Engineer: The target is a DUF1353 domain-containing protein from Entomomonas: MPFLNDLILKVIPNGTWQLAEPLTYDHPKYGLINVPSGFTTDLASIPRIAWRIVNPSTPGTRRPAVIHDYIYNHLTHRFGRKQADKIFYDALRECGTNYLLANSMYFAVRIGGKGSWQD

The starting antibody Fv, numbered sequentially along each chain, is: VH: QVQLQESGPGLVKPSETLSLTCTVSGYPIKKNDSLGWIRQPPGKGLEWIGSITSRGNPLYNPSLKTRVTISVDTSKNQFSLKLSSVTAADTAVYYCARRVYEHSEDESEPDKLKEIWGQGTMVTVSS VL: QSALTQPPSASGSPGQSVTISCTGTSSNIGYLNFVSWYQQHPGKAPKLMIYEVSKRPSGVPDRFSGSKSGNTASLTVSGLQAEDEADYYCSSPDNNDYLVFGGGTKLTVL

Modelled complex:
Amino acid sequence: MPFLNDLILKVIPNGTWQLAEPLTYDHPKYGLINVPSGFTTDLASIPRIAWRIVNPSTPGTRRPAVIHDYIYNHLTHRFGRKQADKIFYDALRECGTNYLLANSMYFAVRIGGKGSWQD
Amino acid sequence: QVQLQESGPGLVKPSETLSLTCTVSGYPIKKNDSLGWIRQPPGKGLEWIGSITSRGNPLYNPSLKTRVTISVDTSKNQFSLKLSSVTAADTAVYYCARRVYEHSEDESEPDKLKEIWGQGTMVTVSS
Amino acid sequence: QSALTQPPSASGSPGQSVTISCTGTSSNIGYLNFVSWYQQHPGKAPKLMIYEVSKRPSGVPDRFSGSKSGNTASLTVSGLQAEDEADYYCSSPDNNDYLVFGGGTKLTVL
């Protein structure tokens, strides 16, 4: 399994989410990507039009979105934006997101993620 | 063209705080920049001190982390190092560095890494 | 003590190839594909020669190449030239994203 654990979140008072436990993703090319407990995220690296897909009723999308947001915020010394977005696509596919939906989300971050990366 | 320059006192007394500033010229510091401090004791190898992401998220060498603070001032296009409670073991050349994956407009080309170091500044810890 | 092990010295004659090794662990080089190599001439700052195991920054000639197998990364300098005489350092992040360096290798051109 590419993810070594489930995503355990708590809502903090400002309305964002915080990881209660670490999240570890084992990427076939890049190895482990560890998101520590305490990481807070509002998924800002994911364009808002895709947020309907990244919700509790959409299986397999939340862990990939957290990885993507963590890379955008903390791992810009290890990854370029294209690599980060490809890792997001790979994680979506490995978590059962079908080809068309995973590609749609990939193109959404390719088109809409630049501001979160640079700005 | 992008240049980095370290500045600060070259002599620091034991138990005091070593304070250095890196000035970035020719390019504004951006979110995706990784800004680092590396040191090299005379005749010895390189040691990573810490880095800060453009978003203000520091990461420190665990052997130093209780004594290290790295910060960024985007309005001055500078980032800084403070190392407290110094001893003679902290005598070294101190380098600042900037690391960024630059976007390629050609979607078929990977993003390419750019990494630029300052010239280094010698800091001696002595009474 | 360096977290990554390099031979203290290496040498070769002009025109030949030299390979410098950098041995880490399964928690850095063995698992991650982010090895970098730096060249440092005396009195100068390090210069990035290789990143992501085998990629060259712009301006680095293709006679510098990198690879890894298991826990060991390698820098190969082919067509050795006098200006290649320098210290060479490898580096890698570990699983906690802490950056570690090798102890350095002094390359001598005979």
């Amino acid at each position: 399994m590419p993810f070594l654990n489930d995503l355990i979140l708590k809502v903090i008072p400002n309305g964002t989410w915080q990881l209660a436990e670490p999240l570890t993703y084992d990427h076939p090319k890049y190895g482990l990507i560890n998101v520590p407990s305490g990481f807070t995220t509002d998924l800002a690296s994911i364009p808002r039009i895709a947020w309907r897909i990244v919700n509790p009723s959409t299986p397999g999308t939340r862990r990939p979105a957290v990885i993507h947001d963590y890379i955008y915020n903390h791992l810009t010394h290890r990854f370029g934006r294209k690599q980060a977005d490809k890792i997001f696509y790979d994680a979506l596919r490995e978590c059962g997101t079908n080809y068309l939906l995973a590609n749609s989300m990939y193109f959404a971050v390719r088109i809409g993620g630049k501001g979160s990366w640079q700005d | 063209q992008v240049q980095l320059q370290e500045s600060g006192p070259g002599l620091v007394k034991p138990s005091e705080t070593l304070s250095l500033t890196c000035t970035v010229s020719g390019y504004p510091i951006k979110k995706n920049d990784s800004l680092g401090w590396i040191r090299q004791p005379p005749g010895k190898g390189l040691e990573w001190i810490g880095s800060i992401t453009s978003r203000g998220n520091p990461l420190y060498n665990p052997s130093l982390k209780t004594r290290v603070t790295i910060s960024v001032d985007t309005s001055k296009n500078q980032f800084s190092l403070k190392l407290s409670s110094v001893t003679a073991a902290d005598t070294a050349v101190y380098y600042c560095a900037r690391r960024v994956y630059e976007h390629s407009e050609d979607e078929s080309e990977p993003d390419k890494l750019k990494e630029i170091w300052g010239q280094g500044t010698m800091v001696t810890v002595s009474s | 003590q360096s977290a990554l092990t390099q031979p203290p010295s290496a040498s070769g004659s002009p025109g030949q190839s030299v390979t410098i090794s950098c041995t880490g662990t399964s928690s850095n080089i063995g698992y991650l594909n982010f090895v970098s190599w730096y060249q440092q001439h005396p009195g100068k700052a390090p210069k990035l020669m290789i990143y992501e195991v085998s990629k060259r920054p712009s301006g680095v000639p293709d006679r510098f190449s990198g690879s890894k197998s298991g826990n060991t990364a390698s820098l190969t300098v082919s067509g050795l030239q006098a200006e290649d005489e320098a210290d060479y350092y490898c580096s890698s992040p570990d699983n906690n994203d802490y950056l570690v360096f090798g102890g350095g290798t002094k390359l001598t051109v005979l």

Analyst: All structures and binding changes here are computed predictions, not laboratory measurements.

Engineer: The first trial is heavy-chain Pro110Thr, in CDR-H3, where the proline only grazes target Lys82. What happens?

Analyst: Predicted affinity is far lower, and no reliable pose emerges. So slight a contact cannot explain that; proline's rigid ring may hold the loop in shape.

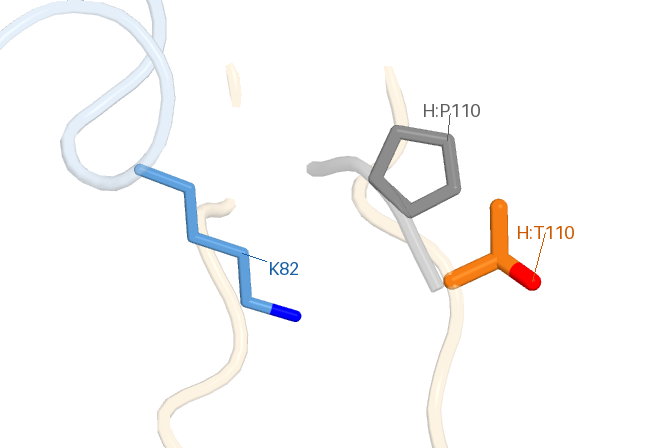
Heavy-chain Pro110Thr overlaid on the starting pose near target Lys82, with the old side chain gray, the new one orange and target residues blue. Throughout, dashed lines are the polar contacts of just the one model drawn; the description keeps to bonds found in a majority of the models.

Engineer: What about heavy-chain Tyr101Leu? This CDR-H3 tyrosine lies against target Arg78, Phe79 and Gly80 and hydrogen-bonds to the Arg78 backbone.

Analyst: The variant is predicted to bind much more weakly, and its placement is uncertain. Leucine lacks both the flat ring and the hydroxyl, and either loss could matter.

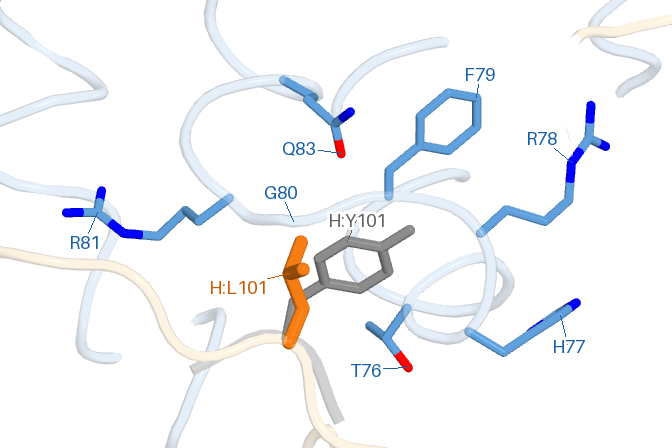
Heavy-chain Tyr101Leu overlaid on the starting pose, beside target Arg78, Phe79 and Gly80.

Engineer: In the same loop, heavy-chain Glu107 forms a salt bridge with target Arg110. How does Glu107Leu fare?

Analyst: It underperforms badly in silico, with no dependable pose. Leucine cannot pair with arginine, which suggests the charge matters here.

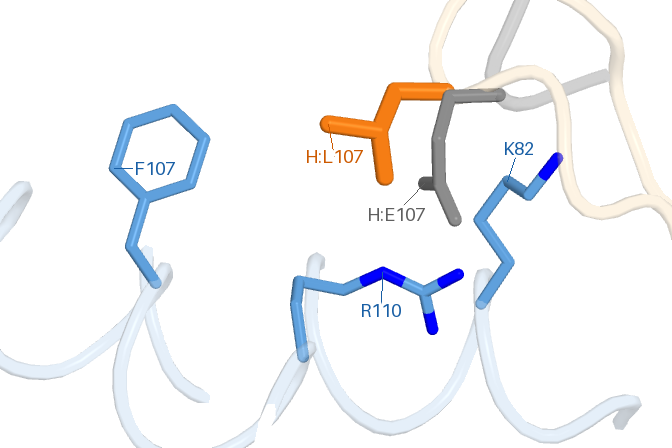
Heavy-chain Glu107Leu with target Lys82, Phe107 and Arg110.

Engineer: And heavy-chain Lys31Ser, in CDR-H1? The lysine rests against target Gln118 and Asp119, bonding backbone to backbone with the former and through its side chain to the latter's backbone.

Analyst: That edit is expected to reduce affinity sharply, so the starting design remains the baseline. The pose is unresolved, but serine is probably too short to lie along the target's C-terminal end.

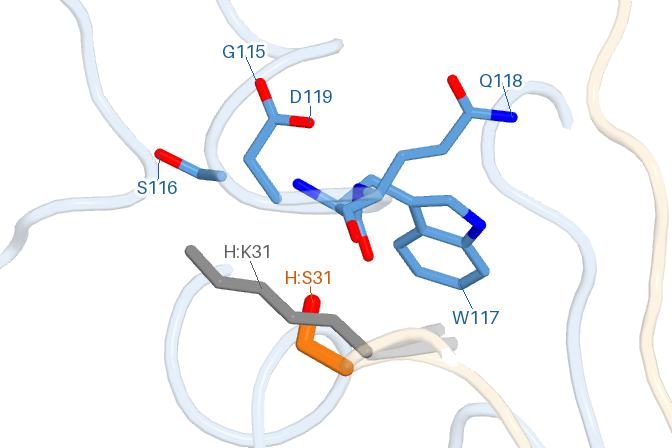
Heavy-chain Lys31Ser overlaid on the starting pose, near target Gln118 and Asp119.

Engineer: With those same contacts in play, what does heavy-chain Lys31Arg do?

Analyst: It is predicted to bind more tightly and becomes the baseline. Arginine keeps the packing and the Gln118 backbone bond, though not the bond to Asp119. Elsewhere, heavy-chain Asn32 now touches target Gln118, and heavy-chain Asp111 gains a salt bridge with target Lys82. A long, positive side chain seems to suit the site, and the benefit may be indirect.

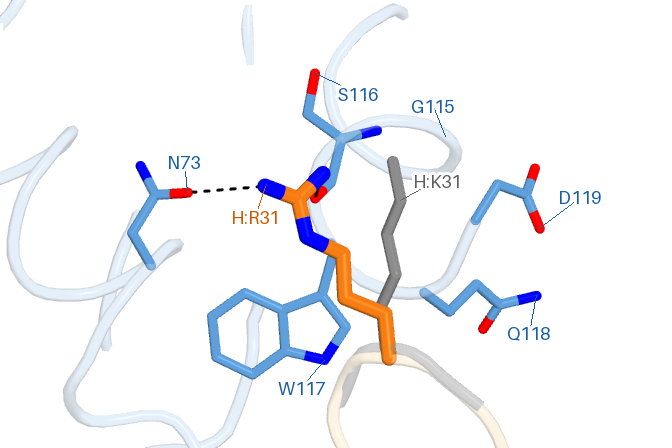
Heavy-chain Lys31Arg with target Trp117, Gln118 and Asp119.

Engineer: Next is heavy-chain Asp111Asn, in CDR-H3. Besides that salt bridge, the aspartate contacts target Gly80 and Lys82, hydrogen-bonds to the Arg81 and Lys82 backbone, and bonds to Gln83 through its own backbone.

Analyst: Predicted affinity is much lower, and the complex cannot be placed with confidence. Asparagine is similar in size but neutral, so the negative charge probably anchors this spot.

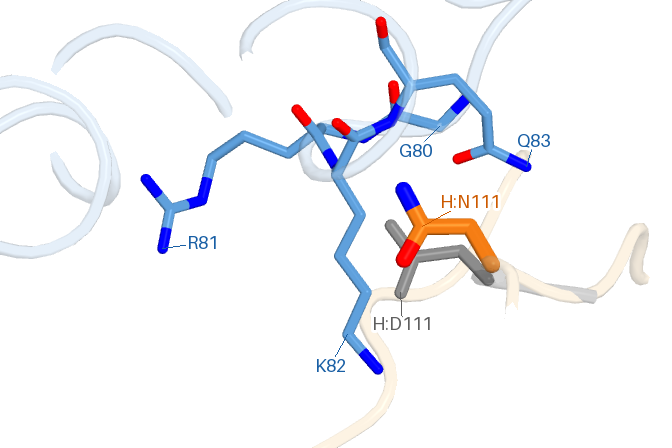
Heavy-chain Asp111Asn overlaid on the baseline pose, beside target Gly80 through Gln83.

Engineer: And heavy-chain Asp111Gln, replacing the same aspartate?

Analyst: It is predicted to bind far worse, again without a trustworthy pose, so aspartate stays. Both amides likely miss a carboxylate's ability to accept bonds from backbone NH groups while attracting the lysine.

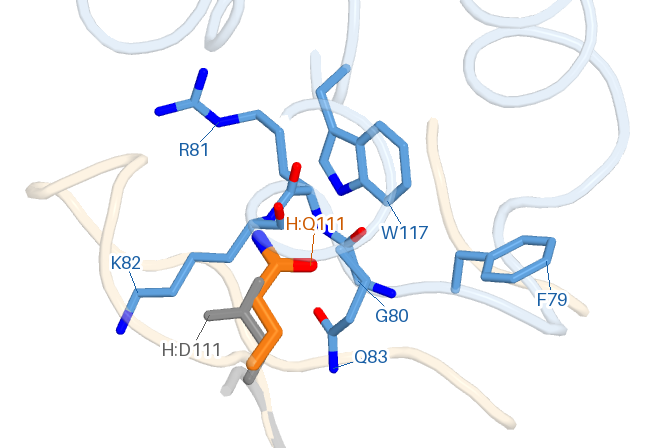
Heavy-chain Asp111Gln overlaid on the baseline pose, near target Arg81, Lys82 and Gln83.

Engineer: Light-chain Asn95, in CDR-L3, has no consistent contact with the target. What comes of Asn95Ile?

Analyst: It outperforms the baseline in silico and is carried forward. Isoleucine brushes target Leu32 and Asn34, while light-chain Pro93 now meets target Arg78. The nonpolar side chain may help seat the loop, though its own light contacts explain little.

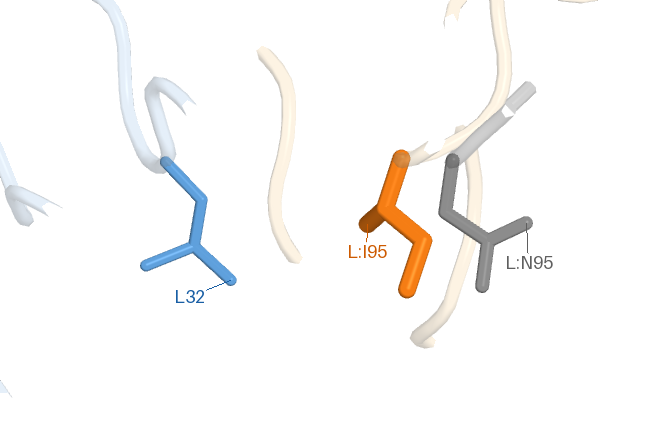
Light-chain Asn95Ile with target Leu32.

Engineer: How about light-chain Phe34Tyr, in CDR-L1? The phenylalanine sits against target Tyr30, Arg78 and Phe79.

Analyst: This variant is predicted to bind more weakly, so phenylalanine stays. Tyrosine still touches Arg78 and Phe79 and adds a hydrogen bond to the Arg78 backbone, but leaves Tyr30. Backbone bonds from light-chain Tyr31 and Asn33 to target Leu32 and Tyr30 disappear, as does heavy-chain Tyr101's contact with target His77. Accommodating the hydroxyl may shift the surrounding loops.

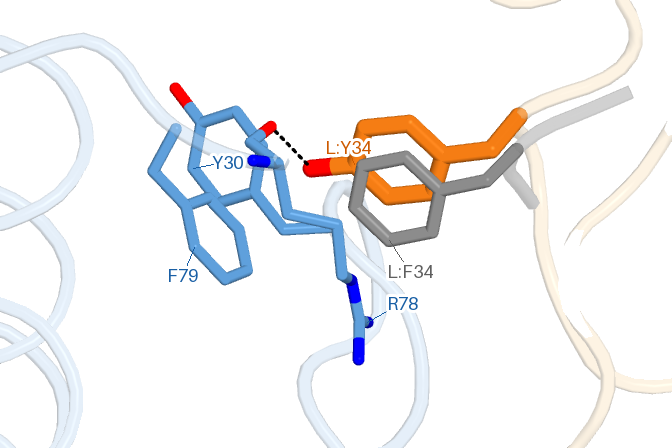
Light-chain Phe34Tyr with target Tyr30, Arg78 and Phe79.

Engineer: In that loop, light-chain Tyr31 leans on target Leu32, and their backbones share a hydrogen bond. What does Tyr31Arg do?

Analyst: It is expected to enhance affinity and joins the baseline. Arginine preserves those contacts and adds a salt bridge with target Asp26, while heavy-chain Arg31 picks up target Trp117. The long side chain plausibly replaces the ring's packing and delivers a complementary charge.

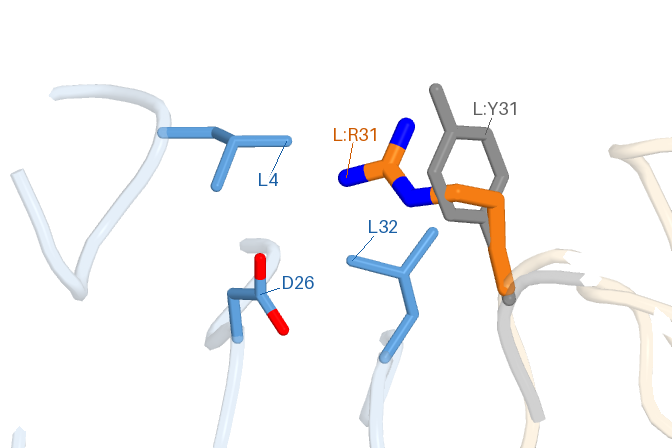
Light-chain Tyr31Arg with target Leu4, Asp26 and Leu32.

Engineer: Back in CDR-H3, heavy-chain His103 just skims target Lys82. What about His103Glu?

Analyst: Predicted affinity is about the same, and the baseline stands. Glutamate nestles against target Arg81 and Lys82 and forms salt bridges with Arg81 and Arg110, and light-chain Glu52 bonds to target Gln83. However, heavy-chain Asp111 loses its Lys82 salt bridge and Gln83 bond, and heavy-chain Arg31 leaves Trp117. The gains and losses may cancel.

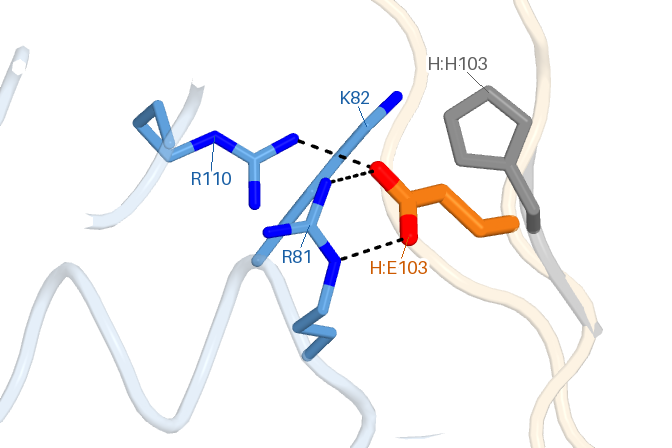
Heavy-chain His103Glu with target Arg81, Lys82 and Arg110.

Engineer: Heavy-chain Ser34, in CDR-H1, touches target His77. How does Ser34Tyr compare?

Analyst: It performs on a par with the baseline in silico and is not kept. Tyrosine touches the same histidine, so the extra bulk apparently adds little.

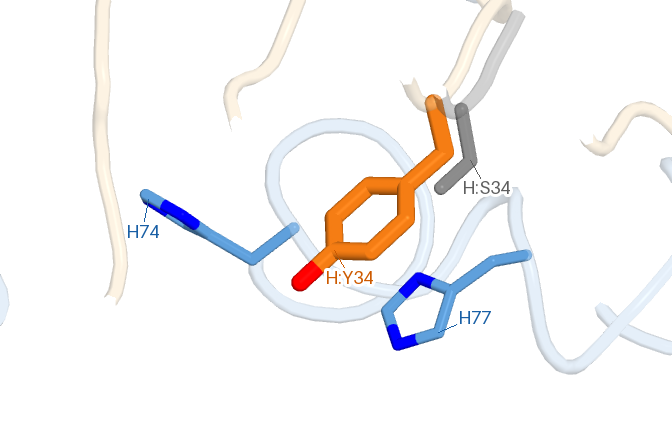
Heavy-chain Ser34Tyr with target His74 and His77.

Engineer: What about the reversal, heavy-chain Arg31Lys? The arginine now lies along target Trp117, Gln118 and Asp119, with hydrogen bonds to the backbone of Ser116, Gln118 and Asp119.

Analyst: It is predicted to bind about equally well, so arginine remains. Lysine retains only the packing against Gln118. The contacts do not explain why arginine's earlier advantage fades; perhaps the light-chain edits make the design less reliant on it.

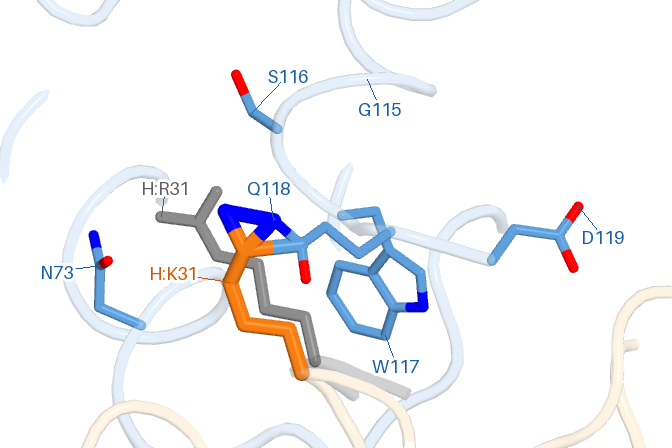
Heavy-chain Arg31Lys with target Ser116 through Asp119.

Engineer: And heavy-chain Ser34Asn, at the serine touching target His77?

Analyst: Affinity is expected to stay roughly level, and serine is retained. Asparagine also contacts His77, suggesting that this contact tolerates quite different side chains.

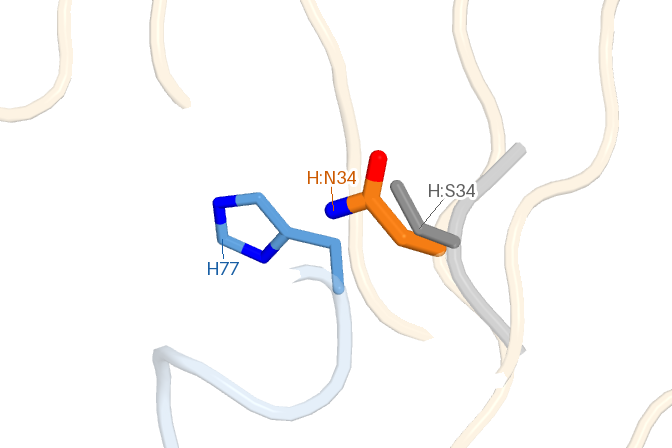
Heavy-chain Ser34Asn with target His77.

Engineer: Which design ranks highest overall?

Analyst: The one carrying heavy-chain Lys31Arg with light-chain Asn95Ile and Tyr31Arg, which is predicted to bind far better than the start: VH: QVQLQESGPGLVKPSETLSLTCTVSGYPIKRNDSLGWIRQPPGKGLEWIGSITSRGNPLYNPSLKTRVTISVDTSKNQFSLKLSSVTAADTAVYYCARRVYEHSEDESEPDKLKEIWGQGTMVTVSS VL: QSALTQPPSASGSPGQSVTISCTGTSSNIGRLNFVSWYQQHPGKAPKLMIYEVSKRPSGVPDRFSGSKSGNTASLTVSGLQAEDEADYYCSSPDINDYLVFGGGTKLTVL

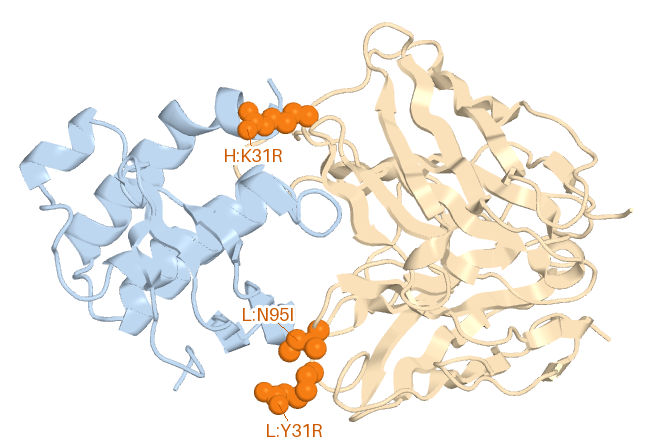
The whole final complex, with the target pale blue, the binder pale orange and side chains that differ from the start as orange spheres.

Engineer: What does this target want from a binder?

Analyst: The predictions favor a CDR-H3 fitted to target Arg78 through Gln83 and Arg110, with heavy-chain Tyr101 for packing and hydrogen bonding, acidic Glu107 and Asp111 facing positive charges, and Pro110, probably for shape. Heavy-chain position 31 prefers a long, basic side chain along the target's tail.

On the light chain, they favor arginine at 31 opposite target Asp26, phenylalanine at 34 against target Tyr30, Arg78 and Phe79, and isoleucine at 95. Heavy-chain positions 34 and 103 tolerate the edits tried without gain.

They argue against neutralizing those CDR-H3 acids, swapping that loop's tyrosine for leucine or its proline for threonine, shortening heavy-chain residue 31 to serine, or adding a hydroxyl to light-chain Phe34.